Biochemist: The target is a VapC family toxin from a type II toxin-antitoxin system of a Candidatus Pacearchaeota archaeon: MLIDANIFLEVLLQQNKSEQCKKFLREVLERKKLAFISSFTIDSIILSMTRCNIKNEKIRAFIFSLSKYKGLRIYQVSIKDRINALELMEKYSLDYEDSITLQSAFSLKCAQIISFDKHFDKVSEIKREVP

The starting design is a 94-residue minibinder: SFLLLFFSLSDAFVKFLTEVLMYLDDQGAFDDEVVRVFESIAERADRIKDKEALDRYGDSSTREFEEIRESGEMTPDEILDLVEERFDDFEDSQ

The two are predicted to dock like this:
């Protein structure tokens, strides 16, 4: 399964669904669940935190914490992935960020994207799940 | 998880905890005991009402830790014990 940025952001920005996301992320932390995150998604989370004026002290803590999730693997998004994502933008009317997430799921052969973003529901090749 | 609890704490305190954790990890000493100790500290710190005091403690503790790290005289286990002891003393003063 591939984790979208909004799962982490719900917790980091203390949003309404923070508790269900914490539960899911704890299961990944303890390797009760296995998941991927893309390198692009990590940077998207960081950018969102900077836009919310979160200080580097907390951003550094987040980055460090990713290395300690026993069930989490980082997928390095390639140049080819970025080129292919442009086709997905057009095919599914997705923005670039969602298209990179979708392309990463295809490259990883993930059947599931964990996300609150209903835009993925129009992609028959994957299933969108919520925590 | 203490790693996600850090976001409710003061910036200076998070800096302190993260610097110690990254150092212990660099020394090969990041284990379940470290996680348990820091998770406890984060939960206790979250309950401290005087957030400015927590912030000042974070700043002073970071300075003390930098000196300890530069000296190289303390083992990872001794550092963990000191972090617990210092926080216990701070918490008791609150």
């Amino acid at each position: 399964m591939l984790i979208d940025a909004n799962i982490f952001l719900e917790v980091l920005l203390q949003q309404n669904k923070s508790e269900q996301c914490k539960k899911f992320l704890r299961e990944v932390l303890e390797r009760k669940k296995l998941a991927f995150i893309s390198s692009f998604t990590i940077d998207s989370i960081i950018l969102s935190m900077t836009r919310c004026n979160i200080k580097n002290e907390k951003i550094r803590a987040f980055i460090f914490s990713l290395s300690k999730y026993k069930g989490l693997r980082i997928y390095q998004v390639s140049i080819k992935d970025r080129i292919n994502a442009l086709e997905l933008m057009e095919k599914y009317s997705l923005d670039y960020e969602d298209s990179i997430t979708l392309q990463s799921a295809f490259s990883l052969k993930c059947a599931q994207i964990i996300s609150f973003d209903k835009h993925f529901d129009k992609v028959s090749e994957i299933k969108r799940e919520v925590p | 998880s203490f790693l996600l609890l850090f976001f409710s704490l003061s910036d200076a305190f998070v800096k302190f905890l993260t610097e110690v954790l990254m150092y212990l990890d660099d020394q090969g000493a990041f284990d379940d005991e470290v996680v348990r100790v820091f998770e406890s500290i984060a939960e206790r710190a979250d309950r401290i009402k005087d957030k400015e005091a927590l912030d000042r403690y974070g700043d002073s503790s970071t300075r003390e830790f930098e000196e300890i790290r530069e000296s190289g005289e303390m083992t990872p286990d001794e550092i963990l014990d000191l972090v617990e002891e210092r926080f216990d003393d701070f918490e008791d003063s609150q």

Where do they meet?

Structural biologist: On a mostly helical target surface, where hydrophobic Leu12, Leu25, Phe62 and Phe64 lie among charged residues, including Lys58, Arg60 and Lys68. The binder mainly uses its first two helices. All structures and binding effects here are computed, and only experiments could confirm them.

Biochemist: Taking that design as the baseline, what does V14Y do?

Structural biologist: Predicted affinity is far lower. Binder Val14, in helix 2, packs against target Lys58, whereas the tyrosine variant has no reliable pose. The ring may be too large for that space.

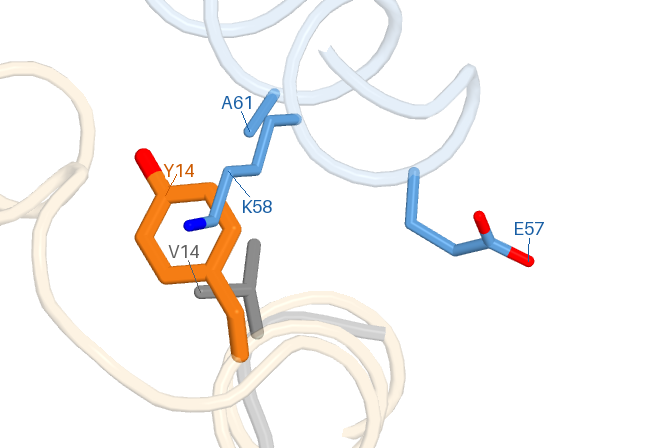
V14Y near target Glu57, Lys58 and Ala61, with the old side chain gray, the new one orange and target residues blue. In every panel, a dashed line is a polar contact in that particular model; some don't hold up in repeat predictions, and the text doesn't count them.

Biochemist: What about D11R with D25E?

Structural biologist: The pair is predicted to impair binding severely. These helix 2 aspartates form salt bridges with target Lys58 and Lys68, respectively. Arginine reverses one charge and glutamate lengthens the other side chain, but no convincing complex emerges to show which matters.

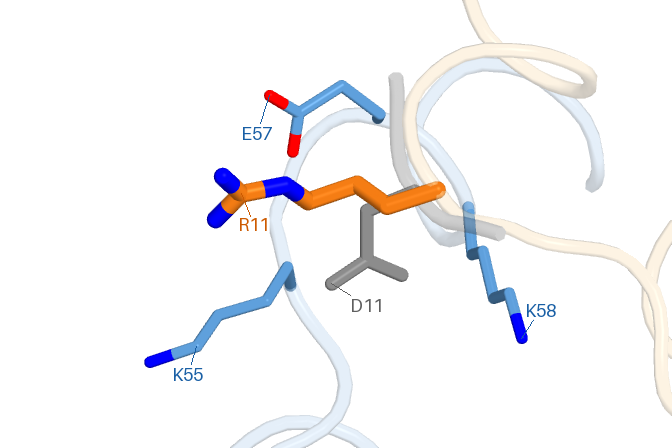
D11R beside target Lys55, Glu57 and Lys58.

Biochemist: And F6Q, F7Y, L21Q and D25M together?

Structural biologist: Predicted affinity is much lower, and the binder's placement is uncertain. The set adds polarity to helix 1, where Phe7 contacts target Leu12, Met49 and Phe62, and to position 21, against target Phe64. It also removes the acid that pairs with target Lys68. Any of these could contribute.

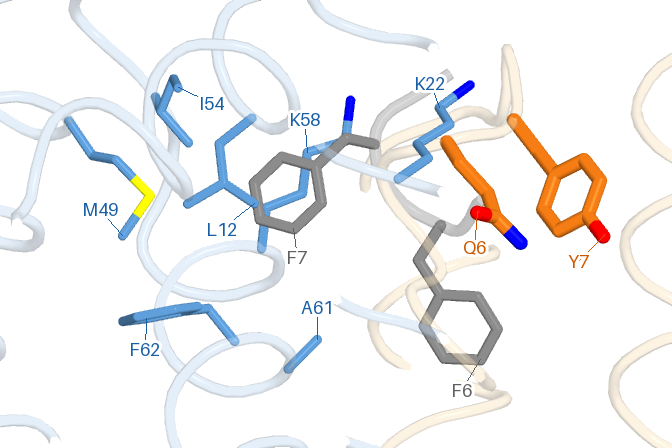
F7Y and F6Q laid onto the earlier pose, near target Leu12, Met49, Ile54, Lys58 and Phe62.

Biochemist: How do D11H and D32E fare?

Structural biologist: They are predicted to impair binding. Binder His11 still touches target Lys55 but loses the salt bridge to Lys58, while Glu32 in helix 3 gains one with target Lys70. The lost bridge may be the more valuable, though the substitutions come together.

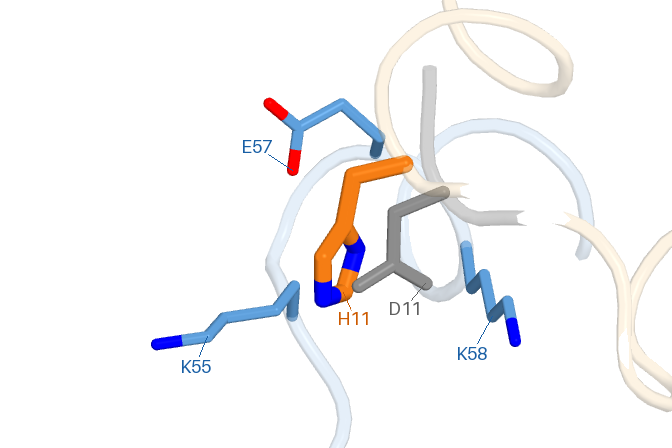
D11H with target Lys55, Glu57 and Lys58.

Biochemist: What happens with L21Y?

Structural biologist: Predicted affinity is lower. Tyrosine packs against target Phe64, as leucine does, while target Ala61 loses binder Thr18 and gains Phe6. Perhaps the extra bulk shifts how helix 2 sits.

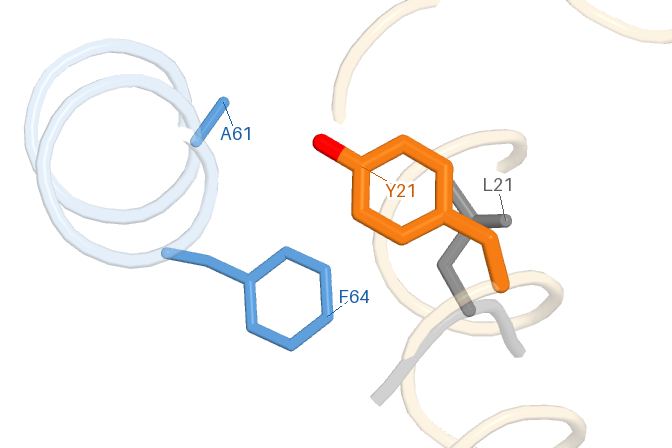
L21Y near target Ala61 and Phe64.

Biochemist: And F7A?

Structural biologist: It is predicted to improve binding and becomes the baseline. Alanine gives up packing with target Met49, Ile54, Lys58 and Phe62, but keeps Leu12 and the backbone hydrogen bond to Lys58. It adds packing and a backbone hydrogen bond with target Gln14, and binder Phe6 settles against Ala61. Removing the ring may let helix 1 seat better.

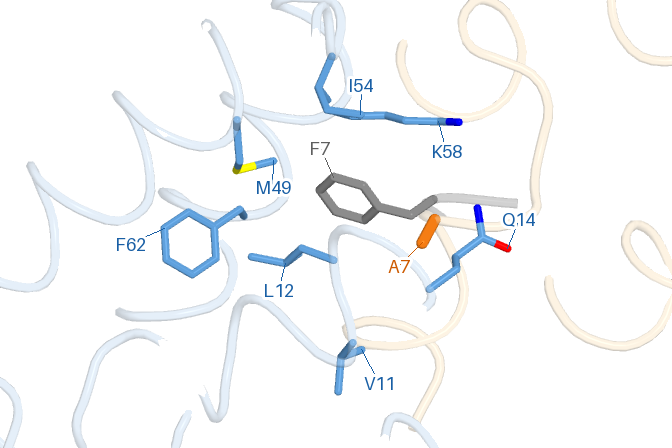
F7A among target Leu12, Gln14, Met49, Ile54, Lys58 and Phe62.

Biochemist: What comes of K15D with D25Y?

Structural biologist: Predicted affinity is far lower, with no dependable pose. Binder Lys15 lies against target Glu57, so aspartate could bring repulsion, and Tyr25 cannot form a salt bridge with target Lys68. Either could be responsible.

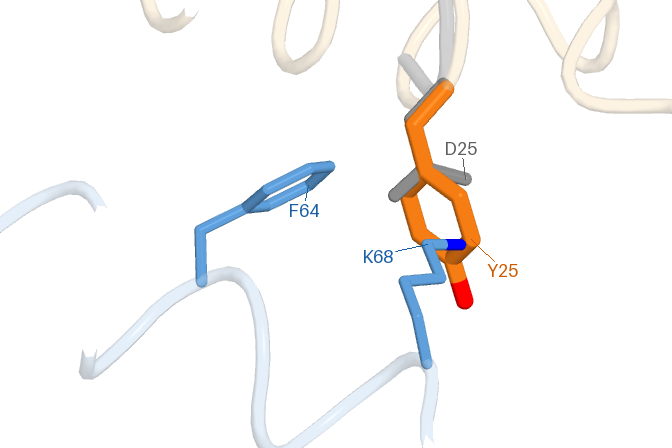
D25Y laid onto the earlier pose, beside target Phe64 and Lys68.

Biochemist: And L9D?

Structural biologist: That is predicted to impair binding greatly. Binder Leu9, in the loop after helix 1, hydrogen-bonds to target Lys58 through its backbone, and the variant has no well-defined pose. Aspartate has the same backbone atoms, so I suspect the leucine side chain helps shape the loop.

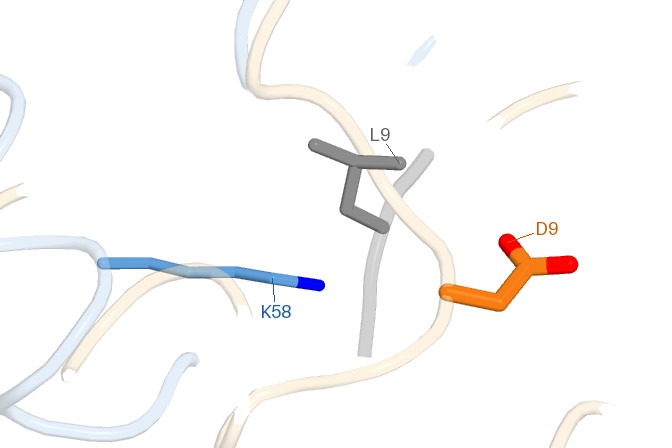
L9D laid onto the earlier pose, next to target Lys58.

Biochemist: What does L21G give?

Structural biologist: Higher predicted affinity, so it is carried forward. Glycine only grazes target Phe64, while binder Leu3 gains contact with target Leu29. Glycine usually destabilizes helices, but alongside the tyrosine result, this suggests that room near Phe64 is worth more than packing from this position.

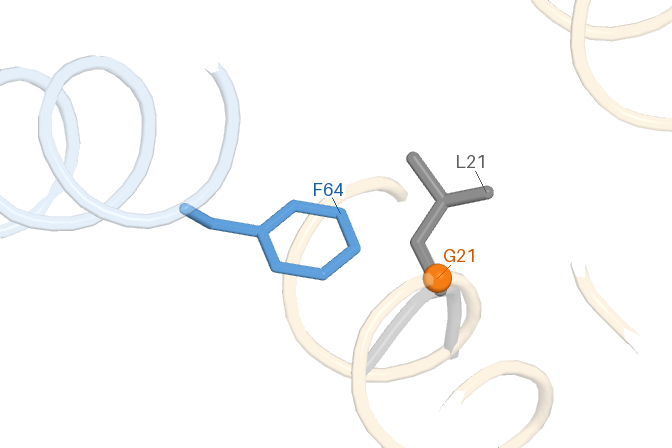
L21G opposite target Phe64.

Biochemist: How about L17M?

Structural biologist: Predicted affinity is lower. Neither side chain at this helix 2 position makes lasting contact with the target, so the contacts don't explain it.

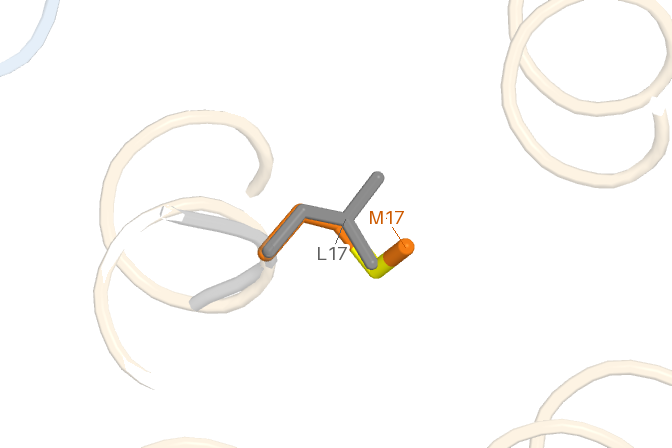
L17M, with no target residue close enough to draw.

Biochemist: And K15R with F30Y?

Structural biologist: Together they are predicted to improve binding, and both join the baseline. Binder Arg15 keeps the contact with target Glu57, and Tyr30, in the loop after helix 2, keeps those with Phe64 and Lys68. Binder Thr18 gains target Ala61, although Leu3 loses Leu29 and Asp11 comes near the like-charged Glu57. Both substitutions preserve the side chain's character, and neither can be credited alone.

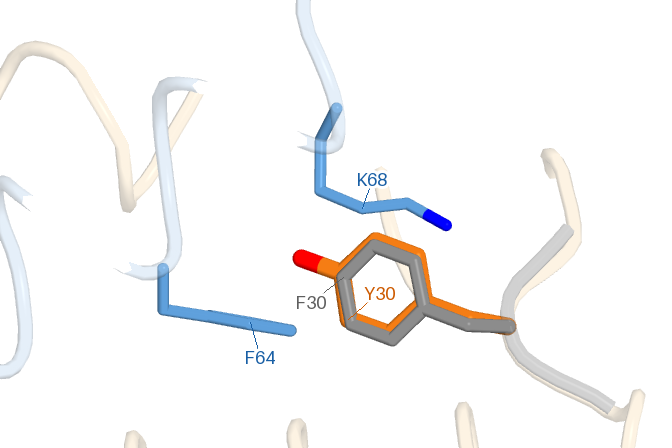
F30Y beside target Phe64 and Lys68.

Biochemist: What about L3W, L5N, A12G and V35E?

Structural biologist: Predicted affinity is higher, and all four are kept. In helix 1, Trp3 retains target Phe64, Ser65 and Lys68 and adds Ala61, while Asn5 hydrogen-bonds to target Lys22, which leucine only brushes. Binder Gly12 makes no steady contact, and Glu35 just reaches target Leu29. Binder Leu4 gains target Tyr69, while Asp25 loses its packing on Lys68 and Tyr30 its packing on Phe64. The broad indole and the new hydrogen bond are plausible contributors, though neither is isolated.

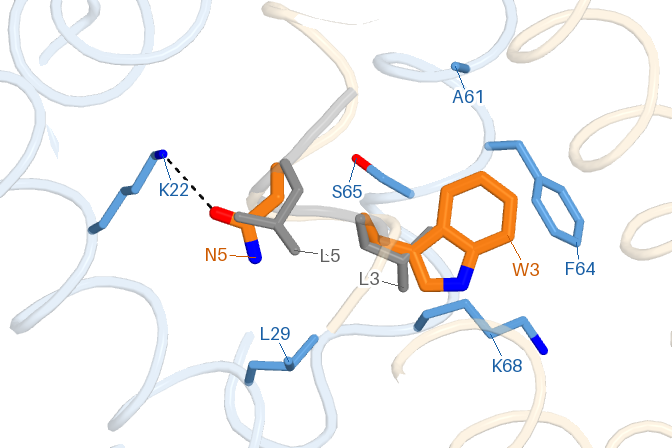
L3W and L5N with target Lys22, Ala61, Phe64, Ser65 and Lys68.

Biochemist: And V14A, M22E, Y30F and V34L?

Structural biologist: This set is predicted to impair binding severely. Binder Glu22 forms a salt bridge with target Arg60, as does Glu19, and still touches Phe64. But Ala14 hardly reaches target Lys58, and Trp3 loses Ala61. Binder Phe30 keeps target Lys68, and Leu34 stays off the interface. The new charge pairs may not repay weaker nonpolar packing.

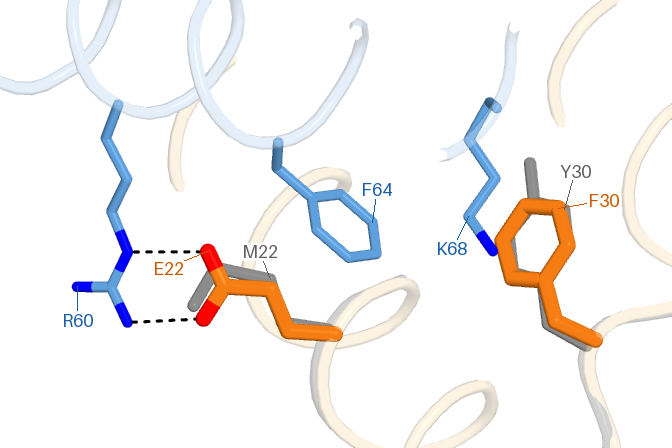
M22E and Y30F near target Arg60, Phe64 and Lys68.

Biochemist: What does E35D do?

Structural biologist: Predicted affinity is about the same, so the baseline stays. The shorter acid in helix 3 loses a glancing contact with target Leu29, which apparently contributes little.

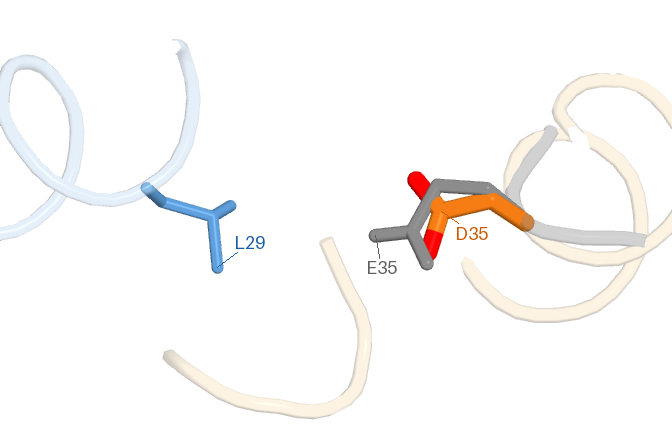
E35D near target Leu29.

Biochemist: And A7I?

Structural biologist: Predicted binding is essentially unchanged, and alanine stays. Isoleucine adds packing on target Ile54 and Lys58 but loses the backbone hydrogen bond to Gln14. Those effects may cancel, so the position tolerates more than a methyl group.

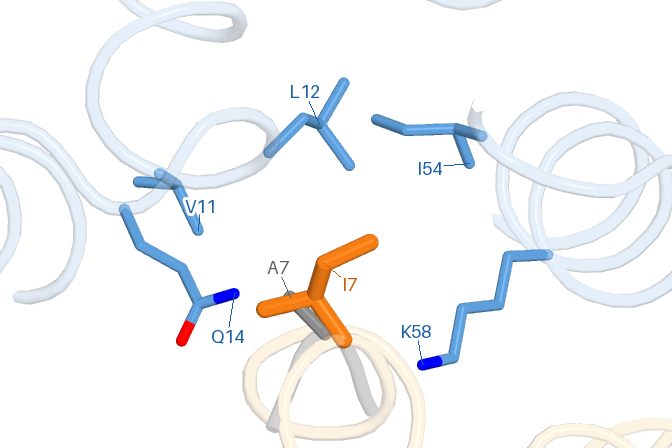
A7I among target Val11, Leu12, Gln14, Ile54 and Lys58.

Biochemist: How does Y30S fare?

Structural biologist: It leaves predicted affinity about level and is not kept. Serine gives up the ring's packing on target Lys68, but binder Asp31 forms a salt bridge with that lysine, perhaps compensating.

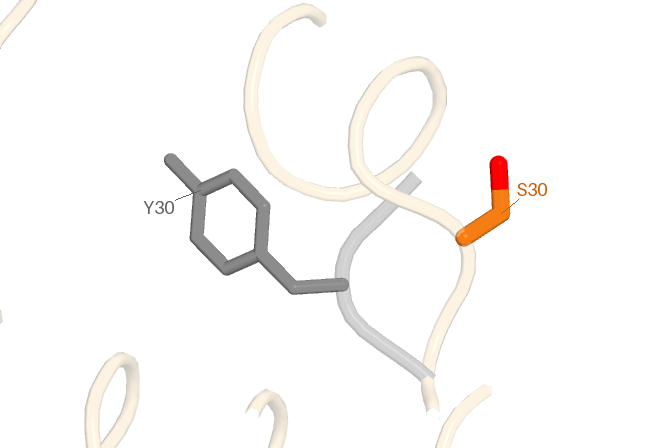
Y30S, with the old binder laid onto the new pose and no target residue close enough to draw.

Biochemist: And Y30N?

Structural biologist: Predicted affinity again hardly moves, so tyrosine remains. Asparagine also loses target Lys68, and binder Asp31 again pairs with it. The ring seems dispensable in this baseline.

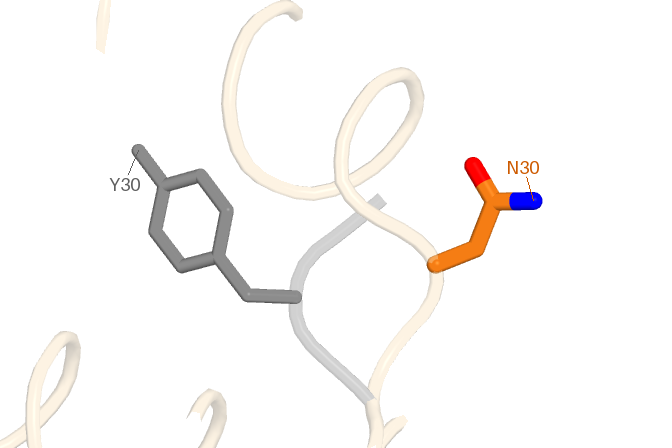
Y30N, with the old binder laid onto the new pose and no target residue in drawing range.

Biochemist: What about D32T?

Structural biologist: No real change in binding is predicted, and the baseline holds. Threonine loses the salt bridge between binder Asp32 and target Lys70, suggesting that this pairing adds little.

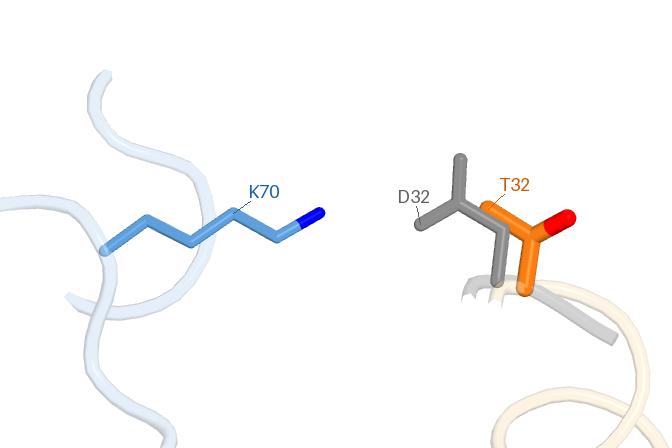
D32T near target Lys70.

Biochemist: And A7L, D11E, M22F and D25L?

Structural biologist: Predicted affinity is far lower, with no trustworthy pose. The set enlarges position 7, lengthens the acid paired with target Lys58, puts a ring against target Arg60 and Phe64, and removes the acid paired with Lys68. Their effects cannot be separated.

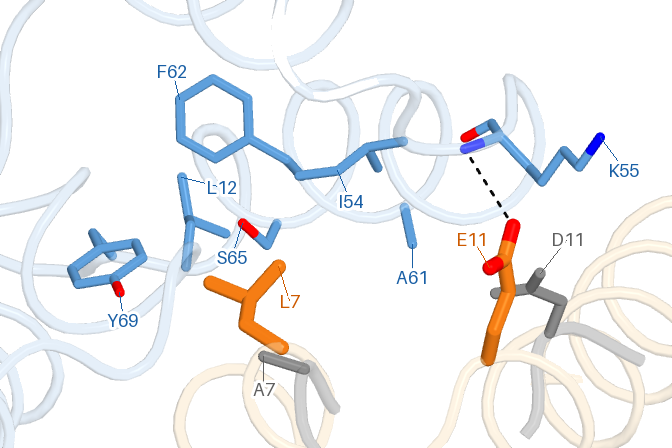
A7L and D11E near target Leu12, Ile54, Lys55 and Phe62.

Biochemist: Which design comes out best overall?

Structural biologist: The one carrying L3W, L5N, F7A, A12G, K15R, L21G, F30Y and V35E. Its predicted affinity is far higher than the starting design's, and its interface is modelled with confidence: SFWLNFASLSDGFVRFLTEVGMYLDDQGAYDDEVERVFESIAERADRIKDKEALDRYGDSSTREFEEIRESGEMTPDEILDLVEERFDDFEDSQ

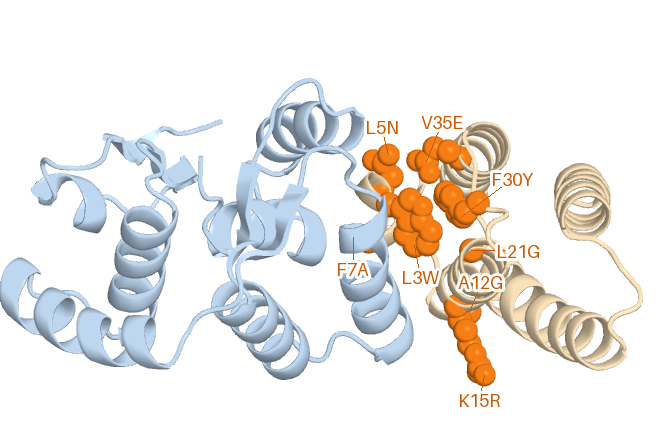
The final complex, with the target pale blue, the binder pale orange and side chains that differ from the start as orange spheres.

Biochemist: So what does this target want from a binder?

Structural biologist: The predictions favor a largely hydrophobic helix 1, with Trp3 across target Ala61 to Lys68, Leu4 against Leu25 and Leu29, and Phe6 against Leu12 and Phe62. Polar Asn5 suits target Lys22, and position 7 does better with alanine or isoleucine than phenylalanine.

Around target Lys58, they favor the binder's Leu9 with its backbone hydrogen bond, Asp11 for the salt bridge and compact Val14 for packing. Further along helix 2, they favor Arg15 by target Glu57, Met22 against Arg60 and Phe64, and Asp25 paired with Lys68, although the evidence for positions 11, 15, 22 and 25 comes from combined substitutions. Glycine suits position 21, while 30, 32 and 35 tolerate the single replacements tried.

They argue against tyrosine at 14 or 21, aspartate at 9, methionine at 17, and trading established packing for extra salt bridges.